Designing a minibinder against a thiamine phosphate synthase/TenI domain protein

The starting design is an 86-residue helical minibinder that lays its first and third helices against the target, a thiamine phosphate synthase/TenI domain-containing protein from Hyphomicrobiales.

Target sequence: MTAQIFLIASPDVDATACTRMLDEALAASPVAALLLPRGSRPEGSYKALVKAVAPRAQAAGVAVLIEGDPGLVRTLGVDGIHVEGGVNEVRAATQALKPDFIVGAGRIASRHDAMSKGELGPDYIFFGPLAGPRDPEQREMARWWAEIMEVPSVLSDPAATAETATSEGAEFIGLGESVWTASEGVTARLEAIARALEANP

Starting binder sequence: NRKAEFIYRLAKRVKRLRRKIPKLMDDDDDREELIELLDKLEEAAEKLFKADDEEEAREYMEEYYDIRLEIMRFIYSVYVKKSNSN

Modelled complex:
């Protein structure tokens, strides 16, 4: 079974650019989720971005995930939250949002940290960065998790290319900057990655 | 809804974990317990997918999460035991 696509928007993208990039990605492959990172935006700007983008993504069957206060999930009508924090932040999100909404746990520091966060009942464990180069230790932890655990995972590699893309058995591959900045365009880059993943499930 | 589809899709991947049970566990009682838990998980996921209303779906979703937590704790206890033995 081939890993599904988990898209990570640029932390400074505007709504028009985000919508265009999403449409171009959907022309290449089904997309399971779109994470809209908070970045350094003021809260009002972030809410405006989410309100502009989420309905379009949701109409295409894409789950929309945000960062920040769990209360915003209901206020903004999105599908869930992605937590790049510690055990306390994951616990707060699961207590506020389970079972109705998606809760993801990222920023995994170790196998023990993955277990501690997983015990809190997130819908997925997220290995790897939201931006920047691949992290070999995160890739190794993702492989370990996929080998022995039933809880779903994401292997995030925002720098992935068709030559380097792999899920390591994770249910999702996290894709970002290398797709958004592709010289051949978003659609072509994502098509090549999707084909590579299908060839090496 | 999208969450129920998300959960159901992931439960269908249990087949891969079932094939790995011999590698994960040496003890027959441990293997049988994991098989039983996986059977319960799949049943809960199917009930969730087929649920007729939101309250019923929520109850099955909570059941699914409870079973998943039990599986994770069970696997981890076996993993820690093997690590300490080696």
């Amino acid at each position: 079974m081939t890993a599904q696509i988990f898209l990570i928007a640029s932390p400074d993208v505007d709504a028009t650019a985000c919508t265009r990039m999403l449409d171009e990605a959907l022309a290449a492959s089904p997309v399971a989720a779109l994470l809209l990172p908070r970045g350094s935006r003021p809260e009002g700007s972030y809410k405006a971005l989410v309100k502009a983008v989420a309905p379009r993504a949701q109409a295409a069957g894409v789950a929309v995930l945000i960062e920040g206060d769990p209360g915003l999930v209901r206020t903004l009508g999105v599908d869930g939250i992605h937590v790049e924090g510690g055990v306390n932040e994951v616990r707060a999100a699961t207590q506020a949002l389970k079972p109705d909404f998606i809760v993801g746990a990222g920023r995994i520091a170790s196998r023990h940290d993955a277990m501690s966060k997983g015990e809190l009942g997130p819908d997925y464990i997220f290995f790897g960065p939201l931006a920047g180069p691949r992290d070999p230790e995160q890739r190794e932890m993702a492989r370990w998790w996929a080998e022995i655990m039933e809880v779903p995972s994401v292997l995030s590699d925002p720098a992935a290319t068709a030559e380097t893309a792999t899920s390591e058995g994770a249910e999702f591959i996290g894709l970002g900057e290398s797709v958004w900045t592709a010289s051949e365009g978003v659609t072509a880059r994502l098509e090549a990655i999707a084909r590579a993943l299908e060839a090496n499930p | 809804n999208r969450k129920a589809e998300f959960i159901y899709r992931l439960a269908k991947r249990v087949k891969r974990l079932r094939r790995k049970i011999p590698k994960l566990m040496d003890d027959d009682d441990d293997r049988e317990e994991l098989i039983e838990l996986l059977d319960k998980l799949e049943e809960a996921a199917e009930k969730l997918f087929k649920a007729d209303d939101e309250e019923e779906a929520r109850e099955y979703m909570e059941e699914y999460y409870d079973i998943r937590l039990e599986i994770m704790r069970f696997i981890y206890s076996v993993y820690v035991k093997k690590s300490n033995s080696n």

Helix 1 runs from target Asp79, past Phe172 and Glu171, to Ile148. Helix 3 stretches from target Pro99 across Met115 to Trp144, while helix 2 contributes only Leu41, against target Glu150. All structures and outcomes here are model predictions, untested by experiment. Mutations are always in the binder, and each variant is built on and compared with the best design so far.

1. Lys20Met/Ile75Phe replaces a helix 1 lysine that forms a salt bridge with target Glu147 and a helix 3 isoleucine resting on target Ile148. The binder bearing this pair is predicted to underperform the starting design. No reliable pose emerges, so the lost charge and added bulk are only suspects.

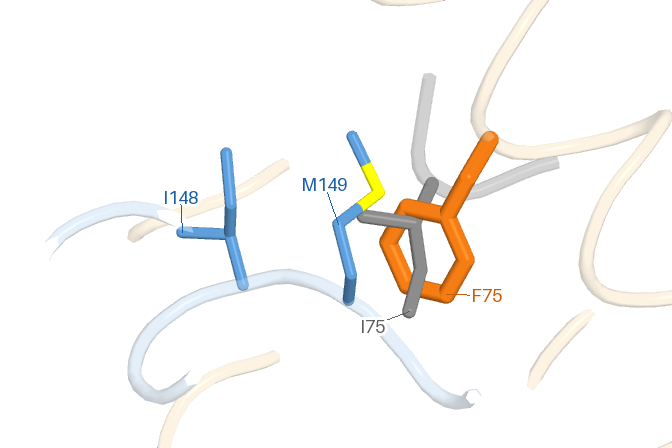
Ile75Phe beside target Ile148 and Met149, with the old side chain gray, the new one orange and target residues blue. Dashes in these pictures mark polar contacts in a single prediction; the text follows the consensus of the predictions, so the two can differ.

2. Lys3Val/Arg58Val/Tyr76Leu alters the binder's salt bridges to target Asp123 and Asp100, and a ring lying on target Met115 and Met149. The set is worth a look because it is predicted to impair binding. The placement is again uncertain, though valines cannot supply either salt bridge.

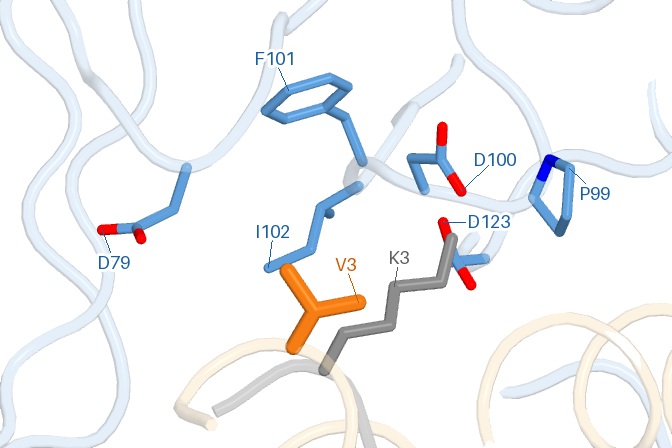
Lys3Val near target Pro99, Phe101, Ile102 and Asp123.

3. Lys3Tyr/Glu62Gln/Tyr76Val revisits positions 3 and 76 and changes a helix 3 glutamate touching target Pro99. I'd call it a predicted winner, and all three mutations carry forward. Tyr3 hydrogen-bonds to the target's Pro99 backbone, Gln62 stays against that proline, and Val76 touches target Met115, Glu119 and Met149. Removing negative charge near target Asp100 may help, but no mutation is isolated.

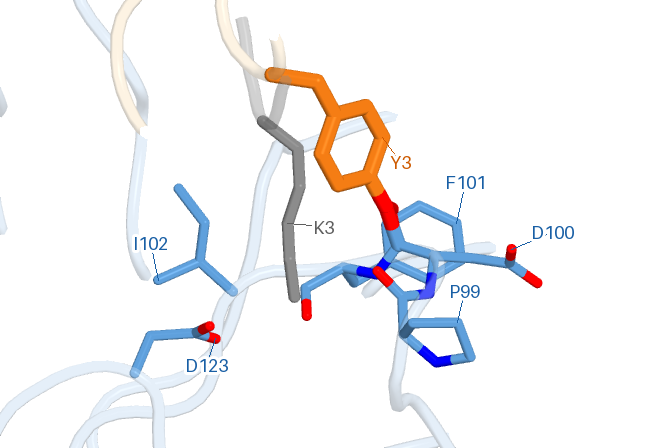
Lys3Tyr near target Pro99, Phe101 and Asp123.

4. Lys12Trp/Gln62Glu/Tyr79Leu changes residues touching, respectively, target Met1, Pro99, and the Met115/Trp144/Ile148 patch. What happens to predicted binding is that it goes down. Trp12 still meets Met1, but Glu62 only grazes Pro99 and Leu79 keeps just Ile148. Leucine may be too small to span that hydrophobic patch.

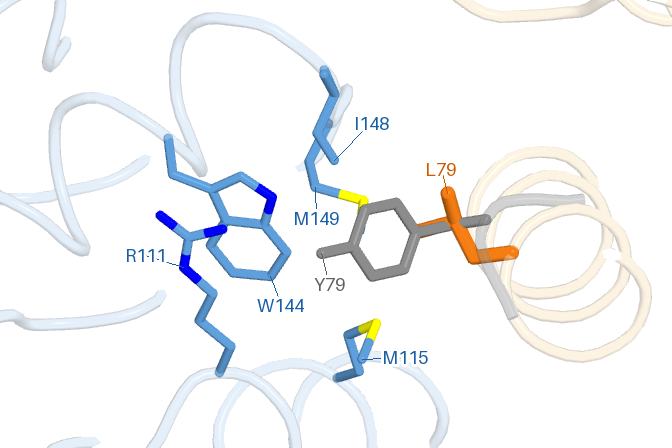
Tyr79Leu beside target Met115, Trp144 and Ile148.

5. Arg18Lys swaps a helix 1 residue that has no lasting contact with the target. The variant is predicted to leave the binder better able to bind, and Lys18 is kept. The lysine makes no steady contact either, so the interface doesn't explain the gain.

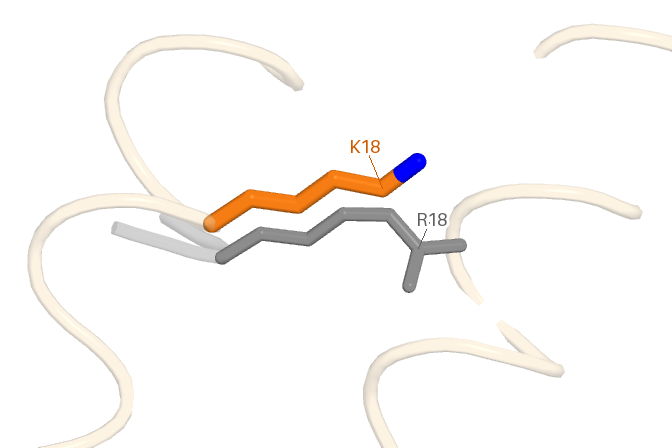
Arg18Lys, with no target residue close enough to draw.

6. Arg16Met/Lys20Leu/Leu41Met replaces Arg16, bonded to the target's Gly169 backbone, Lys20, bonded to target Ala146 and Glu147, and Leu41, against target Glu150. This binder is predicted to underperform the best design so far. Met41 keeps its contact, but Met16 and Leu20 lose theirs, probably because hydrophobic side chains cannot donate hydrogen bonds along this polar edge.

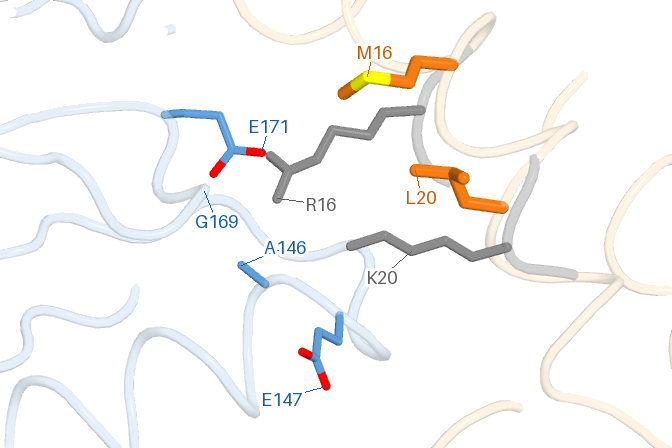
Lys20Leu and Arg16Met near target Ala146, Glu147, Gly169 and Glu171.

7. Leu17Phe/Ile21Val/Asp52Lys changes a helix 1 leucine touching target Glu150, plus a helix 1 residue and a loop residue without steady contacts. It deserves attention because it improves computed binding, and all three mutations stay. Phe17 spreads across target Ile148, Met149 and Glu150, a plausible but unisolated source of the gain. Val21 and Lys52 remain off the interface, and binder Lys20 loses its salt bridge.

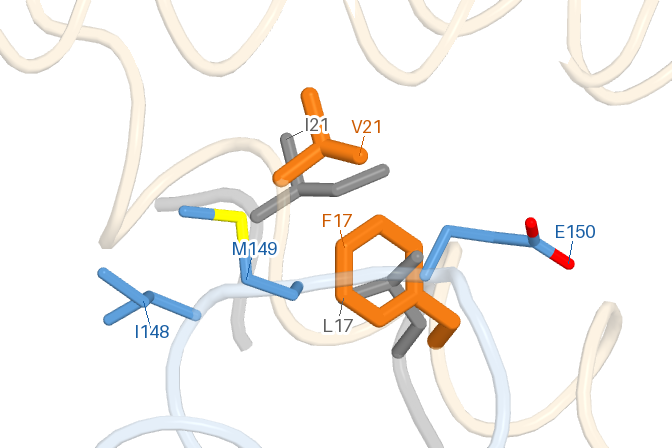
Leu17Phe and Ile21Val near target Ile148, Met149 and Glu150.

8. Phe17His alone replaces the ring covering those three target residues. I'd call it a loser for predicted binding. His17 hydrogen-bonds to target Glu150 and the Ile148 backbone, but no longer packs against Ile148. Polar groups must shed water to bind, so the new bonds may not repay the lost hydrophobic cover.

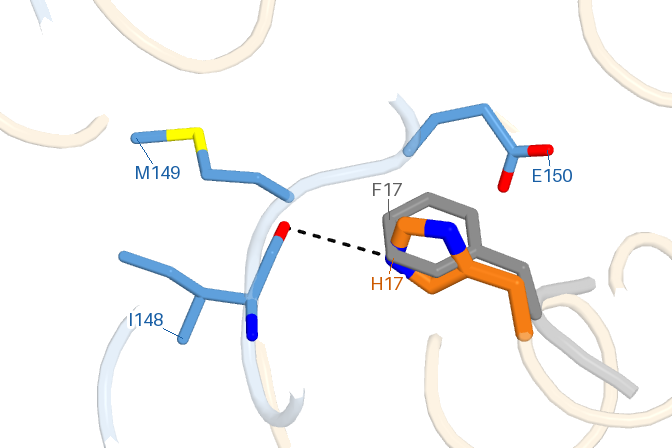
Phe17His beside target Ile148, Met149 and Glu150.

9. Arg2Pro replaces an N-terminal arginine that touches target Gln58 and pairs with target Asp79. Predicted binding stays about where it was, and Arg2 remains. Pro2 only brushes Asp79, suggesting that this peripheral salt bridge contributes little.

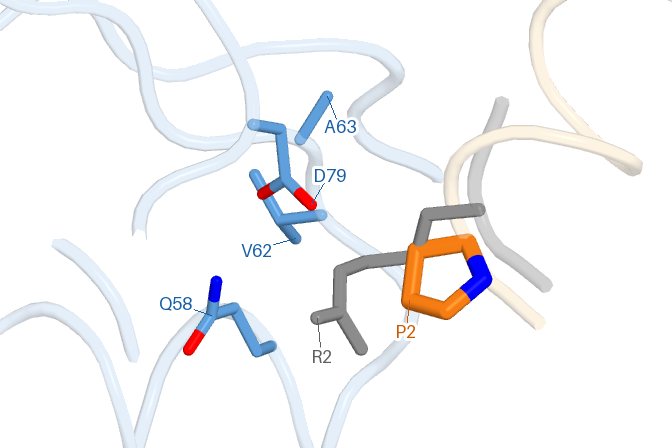
Arg2Pro near target Gln58 and Asp79.

10. Arg9Phe/Lys20Trp/Met72Phe changes hydrogen-bond partners of target Gln4 and Ala146, plus a helix 3 methionine nestled among target Met115, Gly118, Glu119, Trp145, Met149 and Val151. The variant is predicted to leave the binder far less able to bind. Phe9 gains packing but loses its hydrogen bond, and Trp20 loses contact. Phe72 keeps the same neighbors, though a rigid ring may fit them less well than flexible methionine.

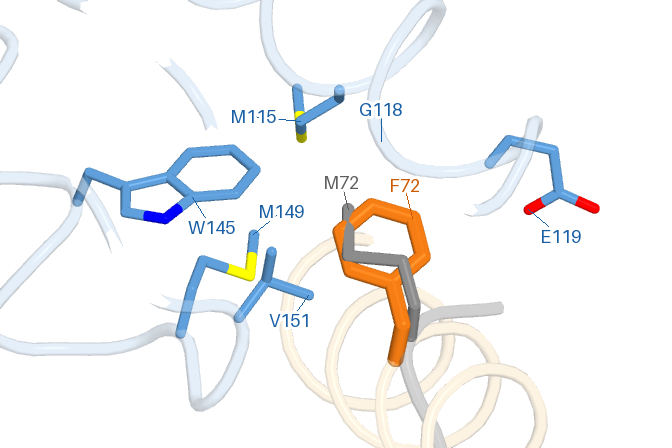
Met72Phe among target Met115, Gly118, Trp145, Met149 and Val151.

11. Tyr65Ala/Arg73Asn shortens two helix 3 residues, one lying on target Lys98, Pro99 and Gly121, the other hydrogen-bonded to the target's Glu119 backbone. The binder bearing them is predicted to outperform the best design so far, and both carry forward. Each new residue hardly reaches the target, while binder Arg9 gains hydrogen bonds to target Gln4 and Gly61. Less bulk may let the helices settle more comfortably.

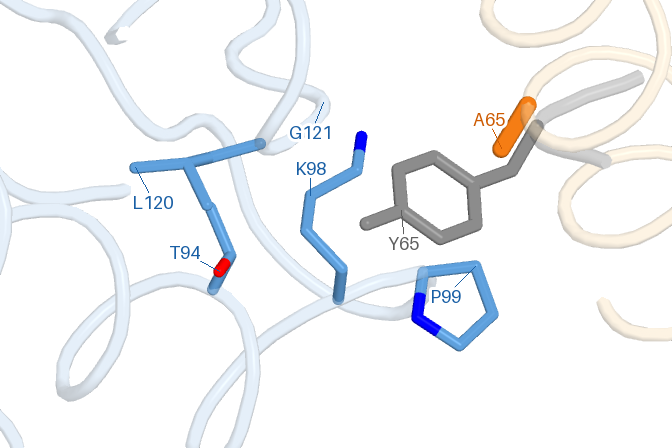
Tyr65Ala near target Lys98, Pro99 and Gly121.

12. Phe6Tyr/Leu24Ile/Met72Tyr alters Phe6, against target Ile102 and Phe172, Leu24, against target Ile148, and the nestled Met72. It is worth examining because it sharply impairs predicted binding. Ile24 holds its contact, but Tyr6 loses both hydrophobic partners, and Tyr72 gives up target Val151 while bonding to the Met115 backbone. Either hydroxyl could be hard to accommodate in nonpolar surroundings.

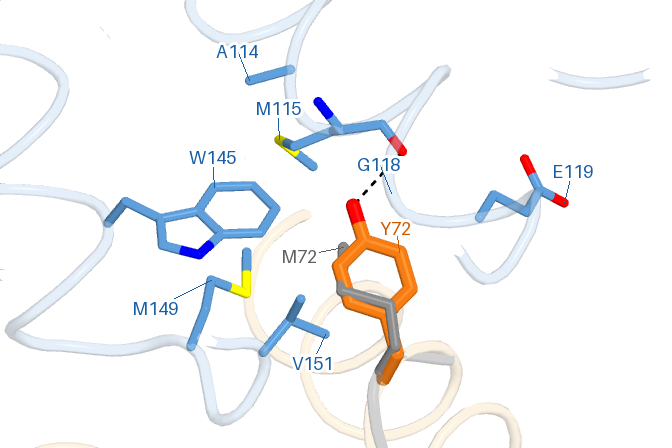
Met72Tyr among target Met115, Gly118, Trp145, Met149 and Val151.

13. Val14Ile/Ile75Leu changes a valine grazing target Glu150 and an isoleucine now resting on target Met149. I'd call it neutral for predicted binding, and it is not kept. Ile14 makes no steady contact and Leu75 still meets Met149, as might be expected of such conservative swaps.

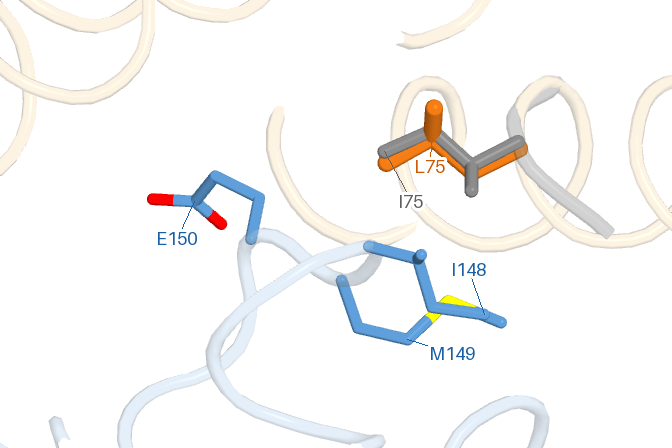
Ile75Leu beside target Ile148, Met149 and Glu150.

14. Arg16Lys/Ile71Arg/Met72Arg changes Arg16, now paired with target Glu171, Ile71, against target Glu150, and Met72. Predicted binding falls steeply. The model finds no dependable pose, but burying arginine's charge in the largely hydrophobic pocket around position 72 is a plausible cost.

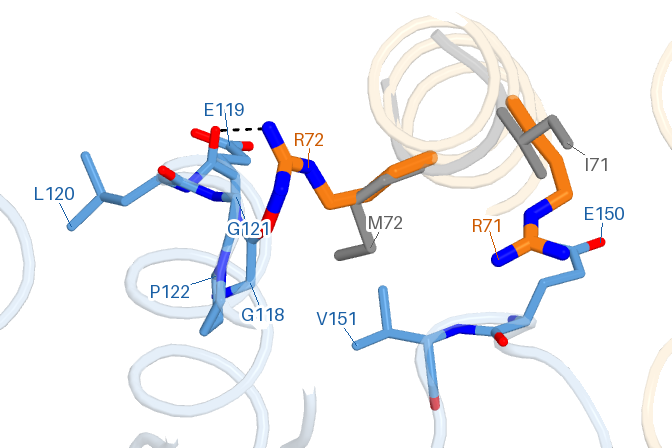
Met72Arg and Ile71Arg near target Gly118, Glu119, Glu150 and Val151.

15. Arg2Thr/Arg9Tyr/Tyr79Ser replaces the binder's partners for target Asp79, for Gln4 and Gly61, and for the Trp144 patch. The variant is expected to leave the binder less able to bind. Thr2 hydrogen-bonds to Asp79 and Tyr9 to the backbone of target Thr2, Gln4 and Glu171, yet Ser79 loses contact. As in variant 4, uncovering the hydrophobic patch may be responsible.

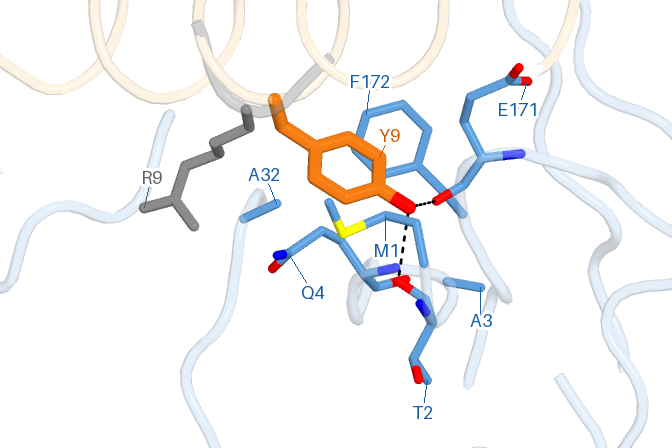
Arg9Tyr near target Thr2, Gln4, Glu171 and Phe172.

16. Arg13Asn/Phe17Lys/Ile75Thr changes an arginine bridging target Glu150 and Glu171, the ring over target Ile148 and Met149, and an isoleucine on Met149. This binder is predicted to underperform the best design so far. Thr75 keeps its contact, but Asn13 merely touches Glu171. Lys17 pairs with that glutamate instead, which probably cannot replace both the arginine's network and the ring's packing.

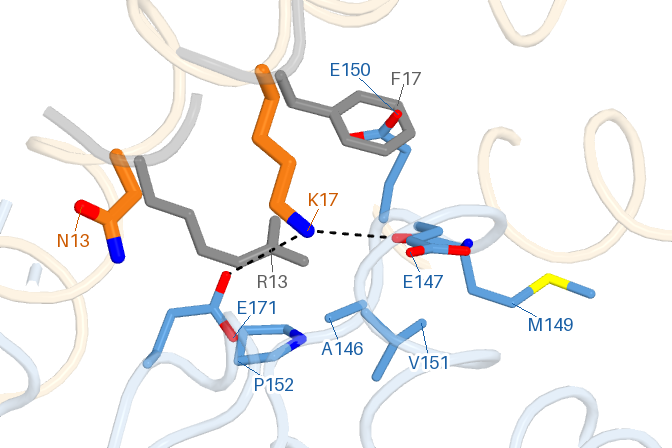
Arg13Asn and Phe17Lys near target Met149, Glu150 and Glu171.

The overall best is variant 11, which has a confidently modelled interface and is predicted to bind far better than the start. It carries Lys3Tyr/Leu17Phe/Arg18Lys/Ile21Val/Asp52Lys/Glu62Gln/Tyr65Ala/Arg73Asn/Tyr76Val.

Final binder sequence: NRYAEFIYRLAKRVKRFKRKVPKLMDDDDDREELIELLDKLEEAAEKLFKAKDEEEAREYMQEYADIRLEIMNFIVSVYVKKSNSN

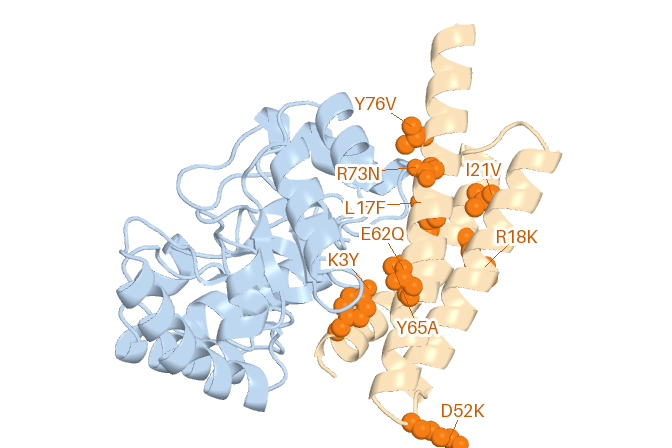
The final complex, with the target pale blue, the binder pale orange and side chains that differ from the start as orange spheres.

The predictions favor hydrophobic cover for the target's Met115, Trp144, Ile148 and Met149 surface, supplied by binder Phe17, Tyr79, a flexible Met72 and aliphatic residues at 75 and 76. Binder Phe6 and Leu10 cover target Phe172. Around these, they favor positive side chains at binder positions 13, 16, 58 and 68, facing target Glu150, Glu171 and Asp100, and hydrogen-bond donors at 9 and 20. Binder Tyr3 and a neutral Gln62 suit the Pro99 region, while positions 65 and 73 can be small and position 2 need not be charged.

The predictions argue against rings or charge at binder position 72, a hydroxyl at 6, polar residues at 17, smaller residues at 79 and hydrophobic replacements at 20. Only the preference at 17 is backed by a single mutation; the other warnings are inferred from mutations made together.